The target is DNA-binding protein HB1: MAKNRTELVAEVAEKSGKSQATVNAVLDAVFQAFETSVSKGEKITIPGWLAIERTDRAARTGRNPQTGETIQIPAGHGVKLTAGSKLKAAVATKKKATKATSKKKK

The starting binder is an antibody Fv: VH: QITLKESGPTLVKPTQTLTLTCTVSGFSVSDYAVNWIRQPPGKALEWLGVIDFKGDKYYNAAFMSRLTITKDNSKNQVVLTMNNMDPVDTATYYCARFGGSSGGGAISYWGQGTLVTVSS VL: DIQMTQSPSSLSASVGDRVTITCKASQDIRSELAWYQQKPGKAPKLLIYDASSRATGVPDRFSGSGYGTDFTFTISSLQPEDIATYFCQQDYDDLRTFGQGTKLEIK

Modelled complex:
């Protein structure tokens, strides 16, 4: 089950106390900034959360899987999103509670 | 069940400072914004301000010089302070919360309200 | 500030009547409008959000419509328990503003 943009905006408005219109406007500006930076090859890093960057794929040779013939694959661009440490921690397997805090204490 | 409840004095003299406390249950003030809204007798509701999940405050400009909103996450309480009260500030004061996706950004959860009378 | 003007300021109707209340915003607020019911001595209760969506548990007789600056709230068949004051509120701007209210009485 996925949350759409409308649901995300409502949640962010609820947390921030800003109107949904304000939250939408800020999100639009954020996405426009991402688009501009990626098109220029500039990396955006939001520590703990994510990074977004353009990637460059070099020209290379491959094989046609139907014929076995060598083919040339031209250079191109991609976009990469990298999860930051806070997001990775959020989905990590729960660690067992085993350490000093489990000492005999009332 | 989400509840909000206002408490504090019901009578304040002109020039004094009003302090009201909103105690909430069913949610944490560290996760949700809490609004203060008032209603003078027989008049329209007026939005006073909000404190967000992080503790950042945003005020109606008409009250900004006299208004402070603070909170205590451990007690799950939000506090309204309004300086230099005047008889025109006589109103029922509410604390309130947005309803999220099922309320669109509208205010779904209201306290019962507390009437504050400002008179000599 | 976005001003919200309600019409009429009061009205009287019979059980079973269709009741219509209007709200006009001083600028385009898209669909960011809510309607509340307030009974004497009670806090407001949300009925309609986003101009036309009913809040949870709100009877079908309550409805809303509109976009931009002109909004309508309708009770399709008035019931005795619908005696209240009704308010609109814009949620487009961070400074939320409310209409002055419409007091509804039963004949």
């Amino acid at each position: 089950m996925a949350k759409n943009r409308t649901e995300l905006v409502a949640e962010v408005a609820e947390k921030s106390g800003k109107s949904q219109a304000t939250v939408n406007a800020v999100l639009d500006a954020v996405f426009q900034a991402f688009e501009t930076s990626v098109s220029k090859g500039e990396k955006i890093t939001i520590p703990g959360w994510l990074a977004i960057e353009r990637t460059d794929r070099a020209a290379r040779t491959g094989r046609n899987p139907q014929t076995g013939e060598t083919i040339q694959i031209p250079a191109g661009h991609g976009v990469k999103l990298t999860a930051g440490s806070k997001l990775k921690a959020a989905v990590a397997t729960k660690k067992k509670a085993t350490k000093a805090t489990s000492k005999k204490k009332k | 069940q989400i509840t909000l409840k206002e408490s504090g004095p019901t009578l304040v003299k002109p020039t004094q400072t009003l302090t009201l406390t909103c105690t909430v249950s069913g949610f944490s003030v560290s996760d949700y914004a809490v609004n203060w809204i008032r209603q003078p007798p027989g008049k329209a509701l007026e939005w006073l301000g909000v404190i967000d999940f992080k503790g950042d405050k945003y005020y109606n400009a008409a009250f900004m010089s006299r208004l402070t909103i603070t909170k205590d996450n451990s007690k799950n309480q939000v506090v309204l302070t309004m300086n230099n009260m005047d008889p025109v500030d006589t109103a029922t004061y509410y604390c309130a919360r947005f309803g999220g996706s099922s309320g669109g950004g509208a205010i779904s959860y209201w306290g019962q309200g507390t009437l504050v009378t400002v008179s000599s | 500030d976005i001003q919200m003007t309600q019409s009429p300021s009061s009205l009287s109707a019979s059980v079973g009547d269709r009741v219509t209340i209007t709200c006009k915003a001083s600028q385009d607020i898209r669909s960011e409008l809510a309607w509340y019911q307030q009974k004497p001595g009670k806090a407001p209760k949300l009925l309609i959000y986003d101009a036309s969506s009913r809040a949870t548990g709100v009877p079908d007789r309550f409805s809303g419509s509109g976009y931009g600056t002109d909004f309508t709230f309708t009770i399709s068949s008035l019931q005795p328990e619908d005696i209240a004051t009704y308010f609109c509120q814009q949620d487009y701007d961070d400074l939320r503003t409310f209409g002055q209210g419409t007091k509804l009485e039963i004949k």

The site runs along a helix ending at S16, around the loop of G17, K18 and S19, and into another helix at Q20. Binder residues carry H: or L: for heavy or light chain and are numbered sequentially along each; unprefixed residues are the target's. The heavy chain takes the end of the first helix, where H:D31, H:A33 and H:F53 make backbone hydrogen bonds and H:R97 pairs with E14. The light chain meets the loop through L:Y92, L:D94 and L:R96. All structures and binding outcomes here are computed, not measured.

Against the starting design, the H:G104L and L:D91G variant roughly ties on predicted affinity. In CDR-H3, the leucine gives up a backbone hydrogen bond to Q20 and rests against A10, plausibly an even trade. L:91 only grazes S19 and Q20 with either residue. The starting design remains the current lead.

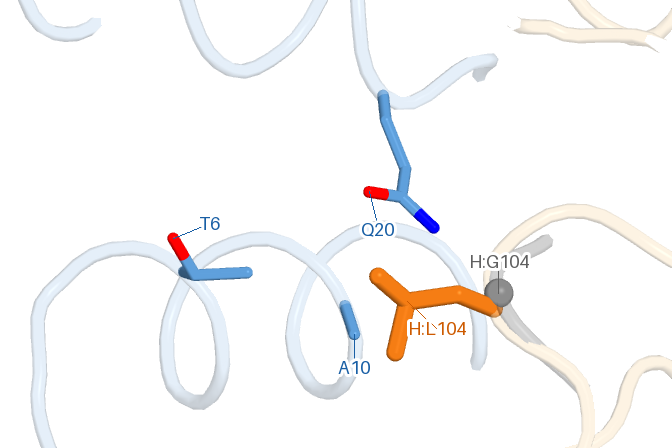
H:G104L near T6, A10 and Q20, with the old residue gray, the new one orange and the target blue. Throughout, dashed lines are the polar contacts of just the one model drawn; the text goes by what most predictions agree on, which may be fewer bonds.

H:Y32L with H:Y58D is predicted to bind more tightly than the current lead. In CDR-H1, leucine lies against both E14 and K15, where tyrosine covered only E14. In CDR-H2, aspartate turns packing against K18 into a salt bridge, a natural match for lysine. Q20 also exchanges its hydrogen bond with H:G104 for bonds with L:E32 and L:D50. Either substitution could be responsible, and both are carried forward.

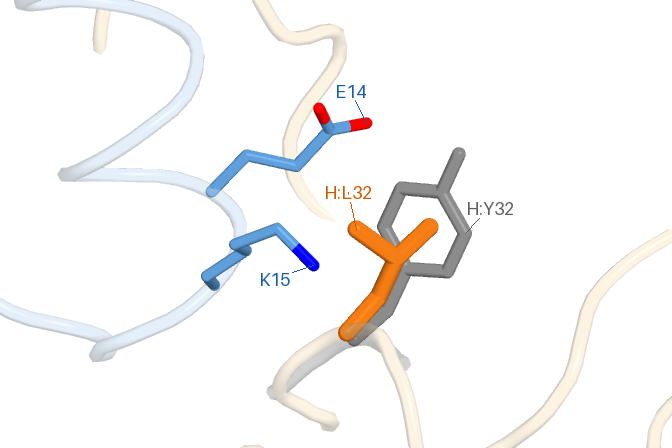
H:Y32L beside E14 and K15.

Together, H:G104R, H:G105A and L:Y92F make little difference to modelled binding. The arginine merely skims T6, A10 and Q20, while the alanine settles against Q20. Phenylalanine keeps the tyrosine's backbone hydrogen bond to S19 and its contact with A21, suggesting that the hydroxyl is dispensable. None is kept.

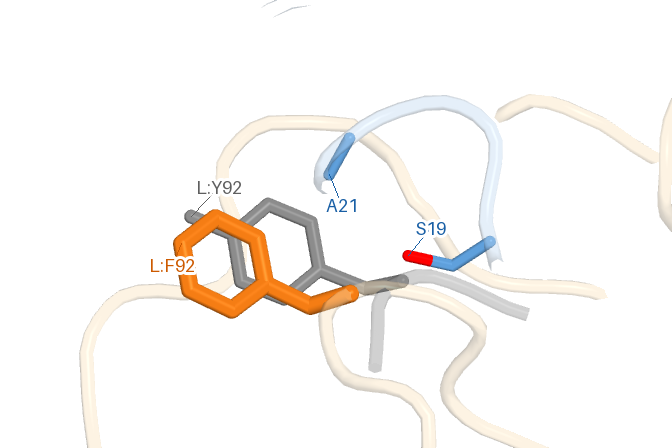
L:Y92F beside S19 and A21.

For the H:F98N and H:G100L variant, predicted binding deteriorates. The H:F98 ring lies across E14 and G17, whereas asparagine hardly reaches A13 and E14. H:L100 gains a backbone hydrogen bond to E14, but the light chain's bonds to Q20 disappear. A glycine such as G17 leaves backbone exposed for a ring to cover, so losing that cover is a likely cost.

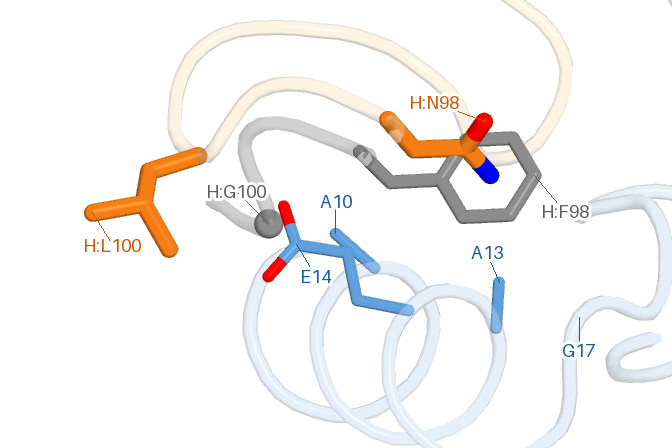
H:F98N and H:G100L with A10, A13, E14 and G17.

Against the current lead, H:S101K with L:Y92R wins on predicted affinity. The contacts explain little: H:101 still touches E7, and L:92 still holds S19 and A21. Q20 switches back from the light chain to the H:G104 backbone. Lysine may suit the acidic E7, although no salt bridge appears. Both substitutions are kept.

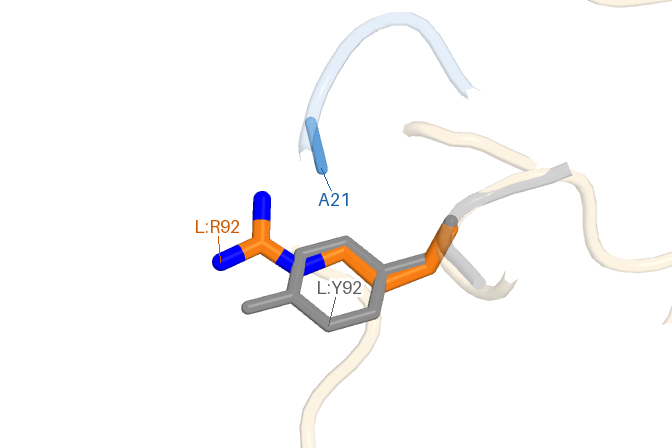
L:Y92R beside A21.

The variant with H:D52N, H:R97K and L:R92M is expected to bind more tightly than the current lead. Asparagine stays against S16 and adds a hydrogen bond to its backbone, perhaps because an amide can donate where a carboxylate cannot. Lysine preserves the E14 salt bridge, and methionine the S19 and A21 contacts. H:F53 now reaches S16, Q20 returns from H:G104 to L:E32 and L:D50, and L:R96 loses its bond to the K18 backbone. All three substitutions go forward.

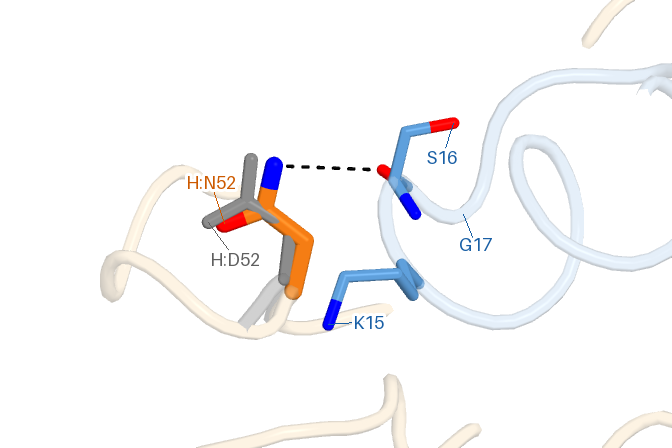
H:D52N with K15, S16 and G17.

Introducing H:A33Y, H:N52H and L:E32Q makes predicted binding far worse. In the current lead, these positions hydrogen-bond to the E14 backbone, the S16 backbone and Q20, respectively. The variant cannot be placed reliably, so there are no new contacts to read. One suspicion is that tyrosine is too large for H:33, where the two main chains meet.

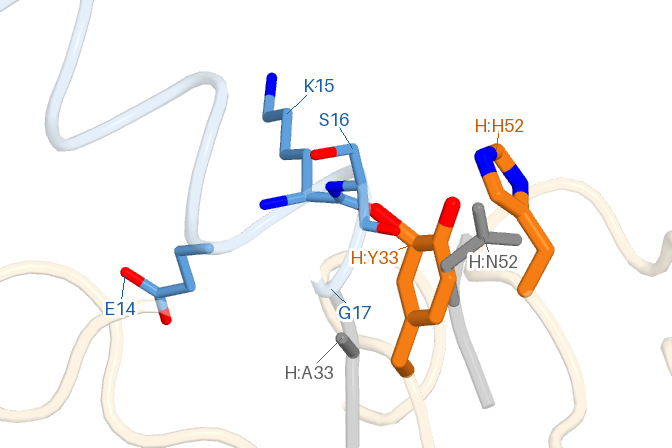
H:A33Y and H:N52H with E14, K15, S16 and G17.

With H:N52D and L:R96Y, computed binding deteriorates sharply. Restoring aspartate removes the bond to the S16 backbone, and both the H:F53 contact with S16 and the light chain's bonds to Q20 go too. Tyrosine keeps the G17 backbone bond and engages S19, but removes a positive charge. The result fits a preference for asparagine at H:52, though the tyrosine may share the blame.

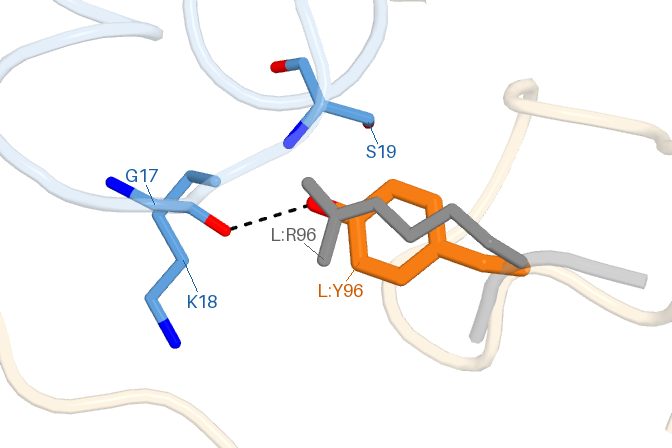
L:R96Y beside G17, K18 and S19.

Against the current lead, the H:K101D and L:D94P variant loses on predicted affinity. L:D94 forms a salt bridge with K18 and hydrogen-bonds to S19 and T22; proline has no polar side chain to do this and makes no lasting contact. That seems the likelier cause, although H:D101, still against E7, also puts one acid beside another.

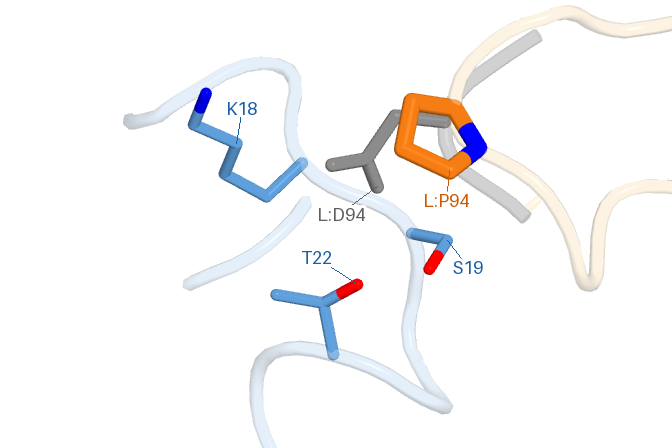
L:D94P with K18, S19 and T22.

H:L32N with L:M92K is predicted to bind more loosely than the current lead. Asparagine only brushes E14 and K15, whose aliphatic stems presumably suit leucine better. Lysine at L:92 retains the S19 backbone-mediated bond and the A21 contact, so the visible loss is on the heavy chain.

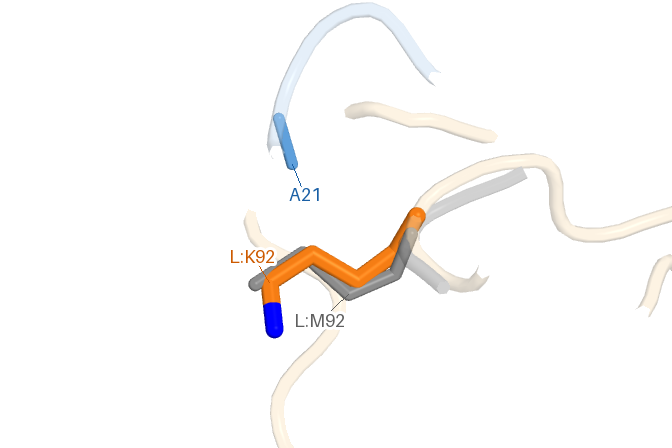
L:M92K beside A21.

Combining H:L32Y, H:F53L and H:G100V weakens modelled binding. Tyrosine reaches both E14 and K15 this time, and valine stays peripheral, as glycine was. H:L53 keeps its backbone bond and packing with K15 but no longer reaches S16, while H:K101 leaves E7. The phenyl ring's broader surface may matter, though this variant does not isolate it.

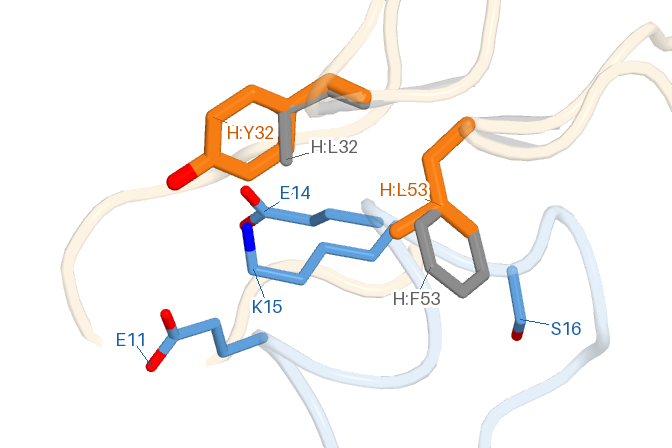
H:F53L and H:L32Y with E11, E14, K15 and S16, the old binder superimposed on the new pose.

For the H:F53D, H:D58Y and H:G100N variant, binding is expected to decline. H:D53 gains a salt bridge to K15 but gives up S16, and H:Y58 trades the K18 salt bridge for simple packing. H:100 remains marginal. Elsewhere, H:F98 lifts off E14 and G17, and H:K101 off E7. The new charge pair apparently cannot pay for these losses.

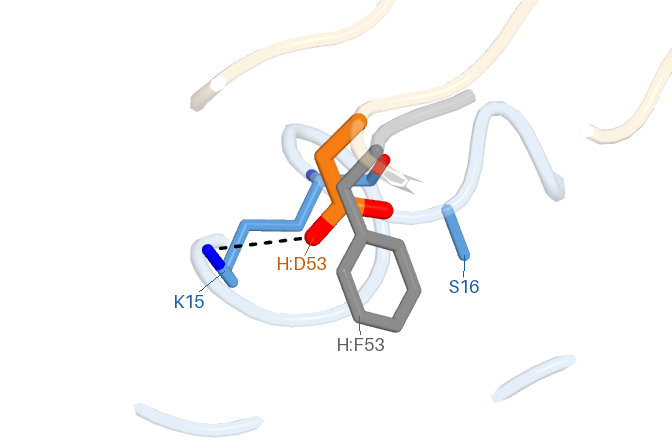
H:F53D beside K15 and S16.

Against the current lead, H:L32N with H:A33Y loses heavily on predicted affinity. The original residues supply packing against E14 and K15 and a main-chain bond to E14; the variant has no trustworthy placement. H:L32N has already appeared without that effect, whereas both variants carrying H:A33Y show it, which points to crowding by the tyrosine.

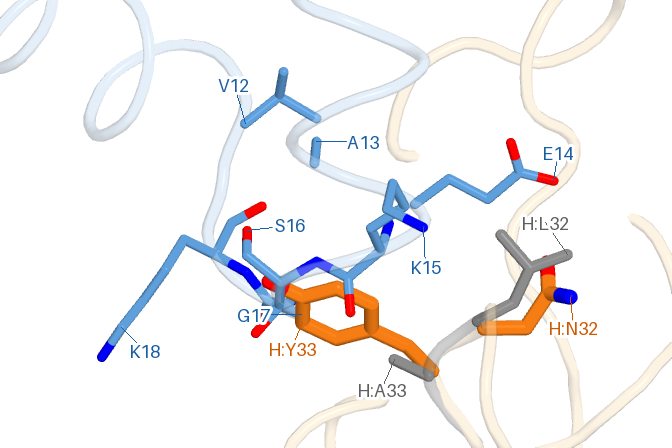
H:A33Y and H:L32N with V12 through K18, the variant superimposed on the earlier design's pose.

The pair H:L32V and H:F98W is modelled as looser than the current lead. The shorter valine keeps E14 but loses K15, and tryptophan keeps E14 but loses G17. L:R96 regains its bond to the K18 backbone without rescuing the result. Both replacements are hydrophobic, so reach and shape seem to count as well.

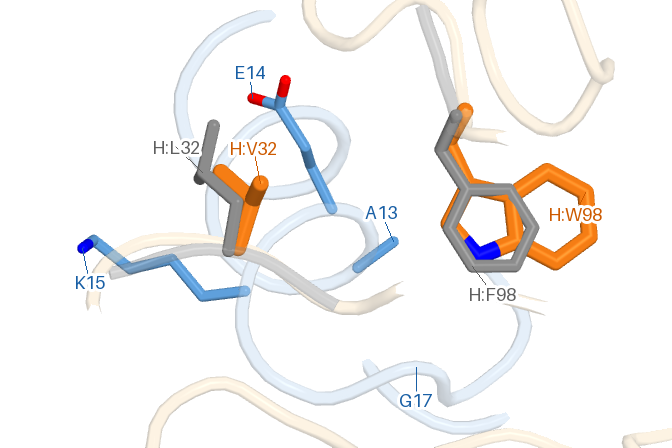
H:F98W and H:L32V with A13, E14, K15 and G17.

Together, L:D50Q, L:D91R and L:M92I make predicted binding worse. Glutamine drops the hydrogen bond to Q20, arginine only grazes S19 where aspartate sat against it, and isoleucine keeps its backbone bond to S19 but loses A21. L:E32 also releases Q20, L:D94 loses a bond to S19, and H:F98 leaves E14. The loosening is too widespread to assign to one substitution.

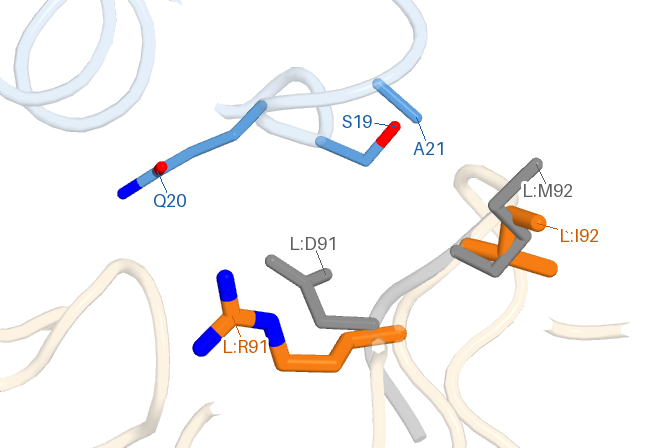
L:M92I and L:D91R with S19, Q20 and A21.

For H:A33H with L:D91Y, computed binding falls off. Histidine retains the main-chain bond to E14, adds a side-chain bond to that backbone and lies against E14 and G17; H:K97 and H:F98 gain packing too. However, H:N52 loses its S16 bond, H:F53 leaves S16, H:K101 leaves E7, and L:Y91 scarcely meets S19. Extra bulk at H:33 may buy local contacts at its neighbours' expense.

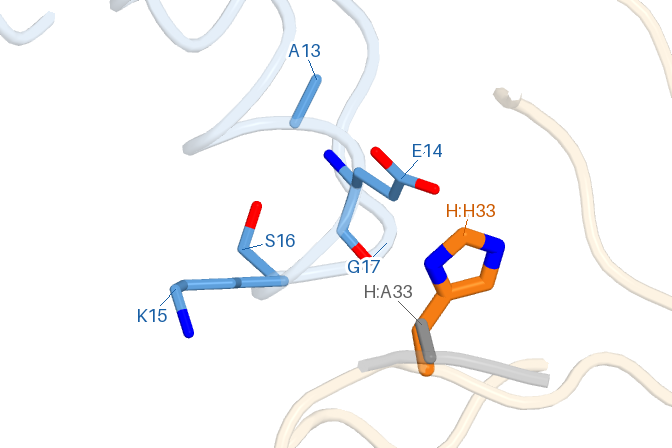
H:A33H with A13 through G17.

Against the current lead, the H:V50I, H:G99K and L:D50G variant loses on predicted affinity. Isoleucine covers G17 as valine did, and lysine stays at the fringe of E14 without pairing with it. Glycine at L:50 has no side chain to offer Q20, and L:E32 lets go as well. That may be the cost, along with H:F98 slipping from E14 and H:K101 from E7.

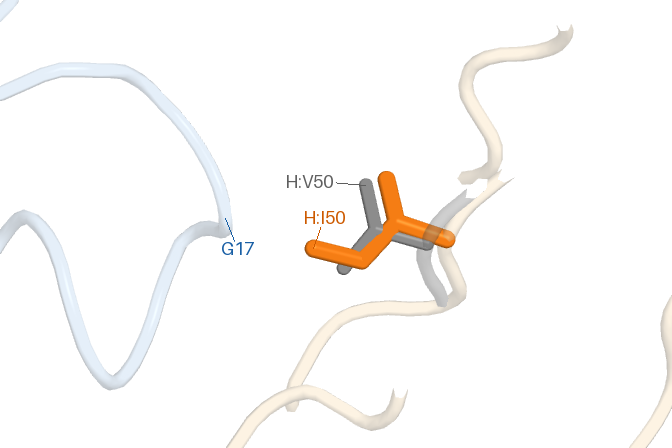
H:V50I beside G17.

H:N52K with H:G99D is predicted to bind far more loosely than the current lead. Lysine still touches S16 but loses the backbone bond and sits close to K18, while aspartate brings a negative charge near E14, which glycine only skirted. Repulsion at both places is a reasonable reading. H:F53 also leaves S16 and H:K101 leaves E7, while L:E32 shifts from Q20 to A21 and H:G104 picks up Q20.

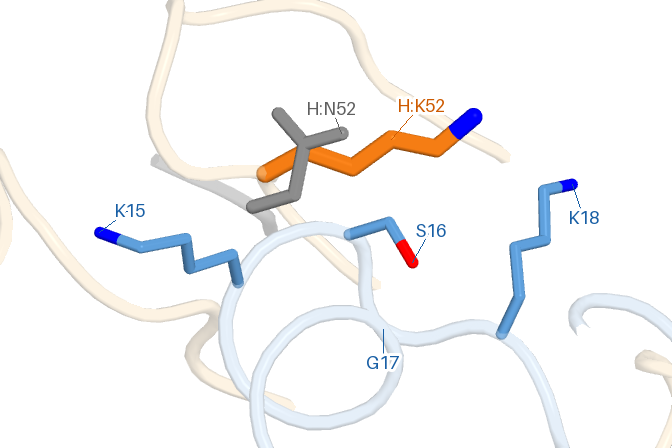
H:N52K with K15, S16, G17 and K18.

The best design overall carries H:Y32L, H:D52N, H:Y58D, H:R97K, H:S101K and L:Y92M. It is predicted to bind far better than the start, with moderate confidence in the modelled interface.

Its sequence is: VH: QITLKESGPTLVKPTQTLTLTCTVSGFSVSDLAVNWIRQPPGKALEWLGVINFKGDKDYNAAFMSRLTITKDNSKNQVVLTMNNMDPVDTATYYCAKFGGKSGGGAISYWGQGTLVTVSS VL: DIQMTQSPSSLSASVGDRVTITCKASQDIRSELAWYQQKPGKAPKLLIYDASSRATGVPDRFSGSGYGTDFTFTISSLQPEDIATYFCQQDMDDLRTFGQGTKLEIK

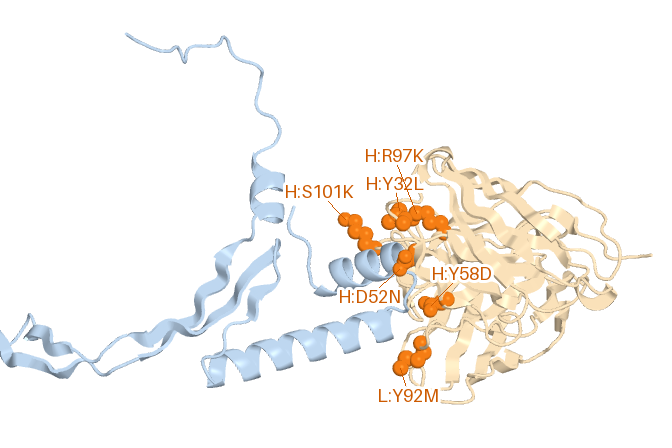
The final complex, with the target pale blue, the binder pale orange and side chains that differ from the start as orange spheres.

The predictions favor a binder that fits closely around the helix end and loop. Backbone hydrogen bonds from H:31, H:33 and H:53 hold E14 and K15, with a small alanine at H:33. Leucine at H:32 and phenylalanines at H:53 and H:98 cover E14 through G17, and asparagine at H:52 bonds to the S16 backbone. Charges are matched, with a basic H:97 for E14 and aspartates at H:58 and L:94 for K18. L:D94 also holds S19 and T22, L:R96 the G17 backbone, and L:E32 and L:D50 hold Q20. L:92 bonds through its backbone and keeps its A21 contact with several side chains, though not isoleucine.

The predictions disfavor bulk at H:33, like charges near E14 or K18, replacing either phenylalanine, and removing the light chain's polar partners for K18 through T22. Because the substitutions always come in groups, each single-position preference remains an inference.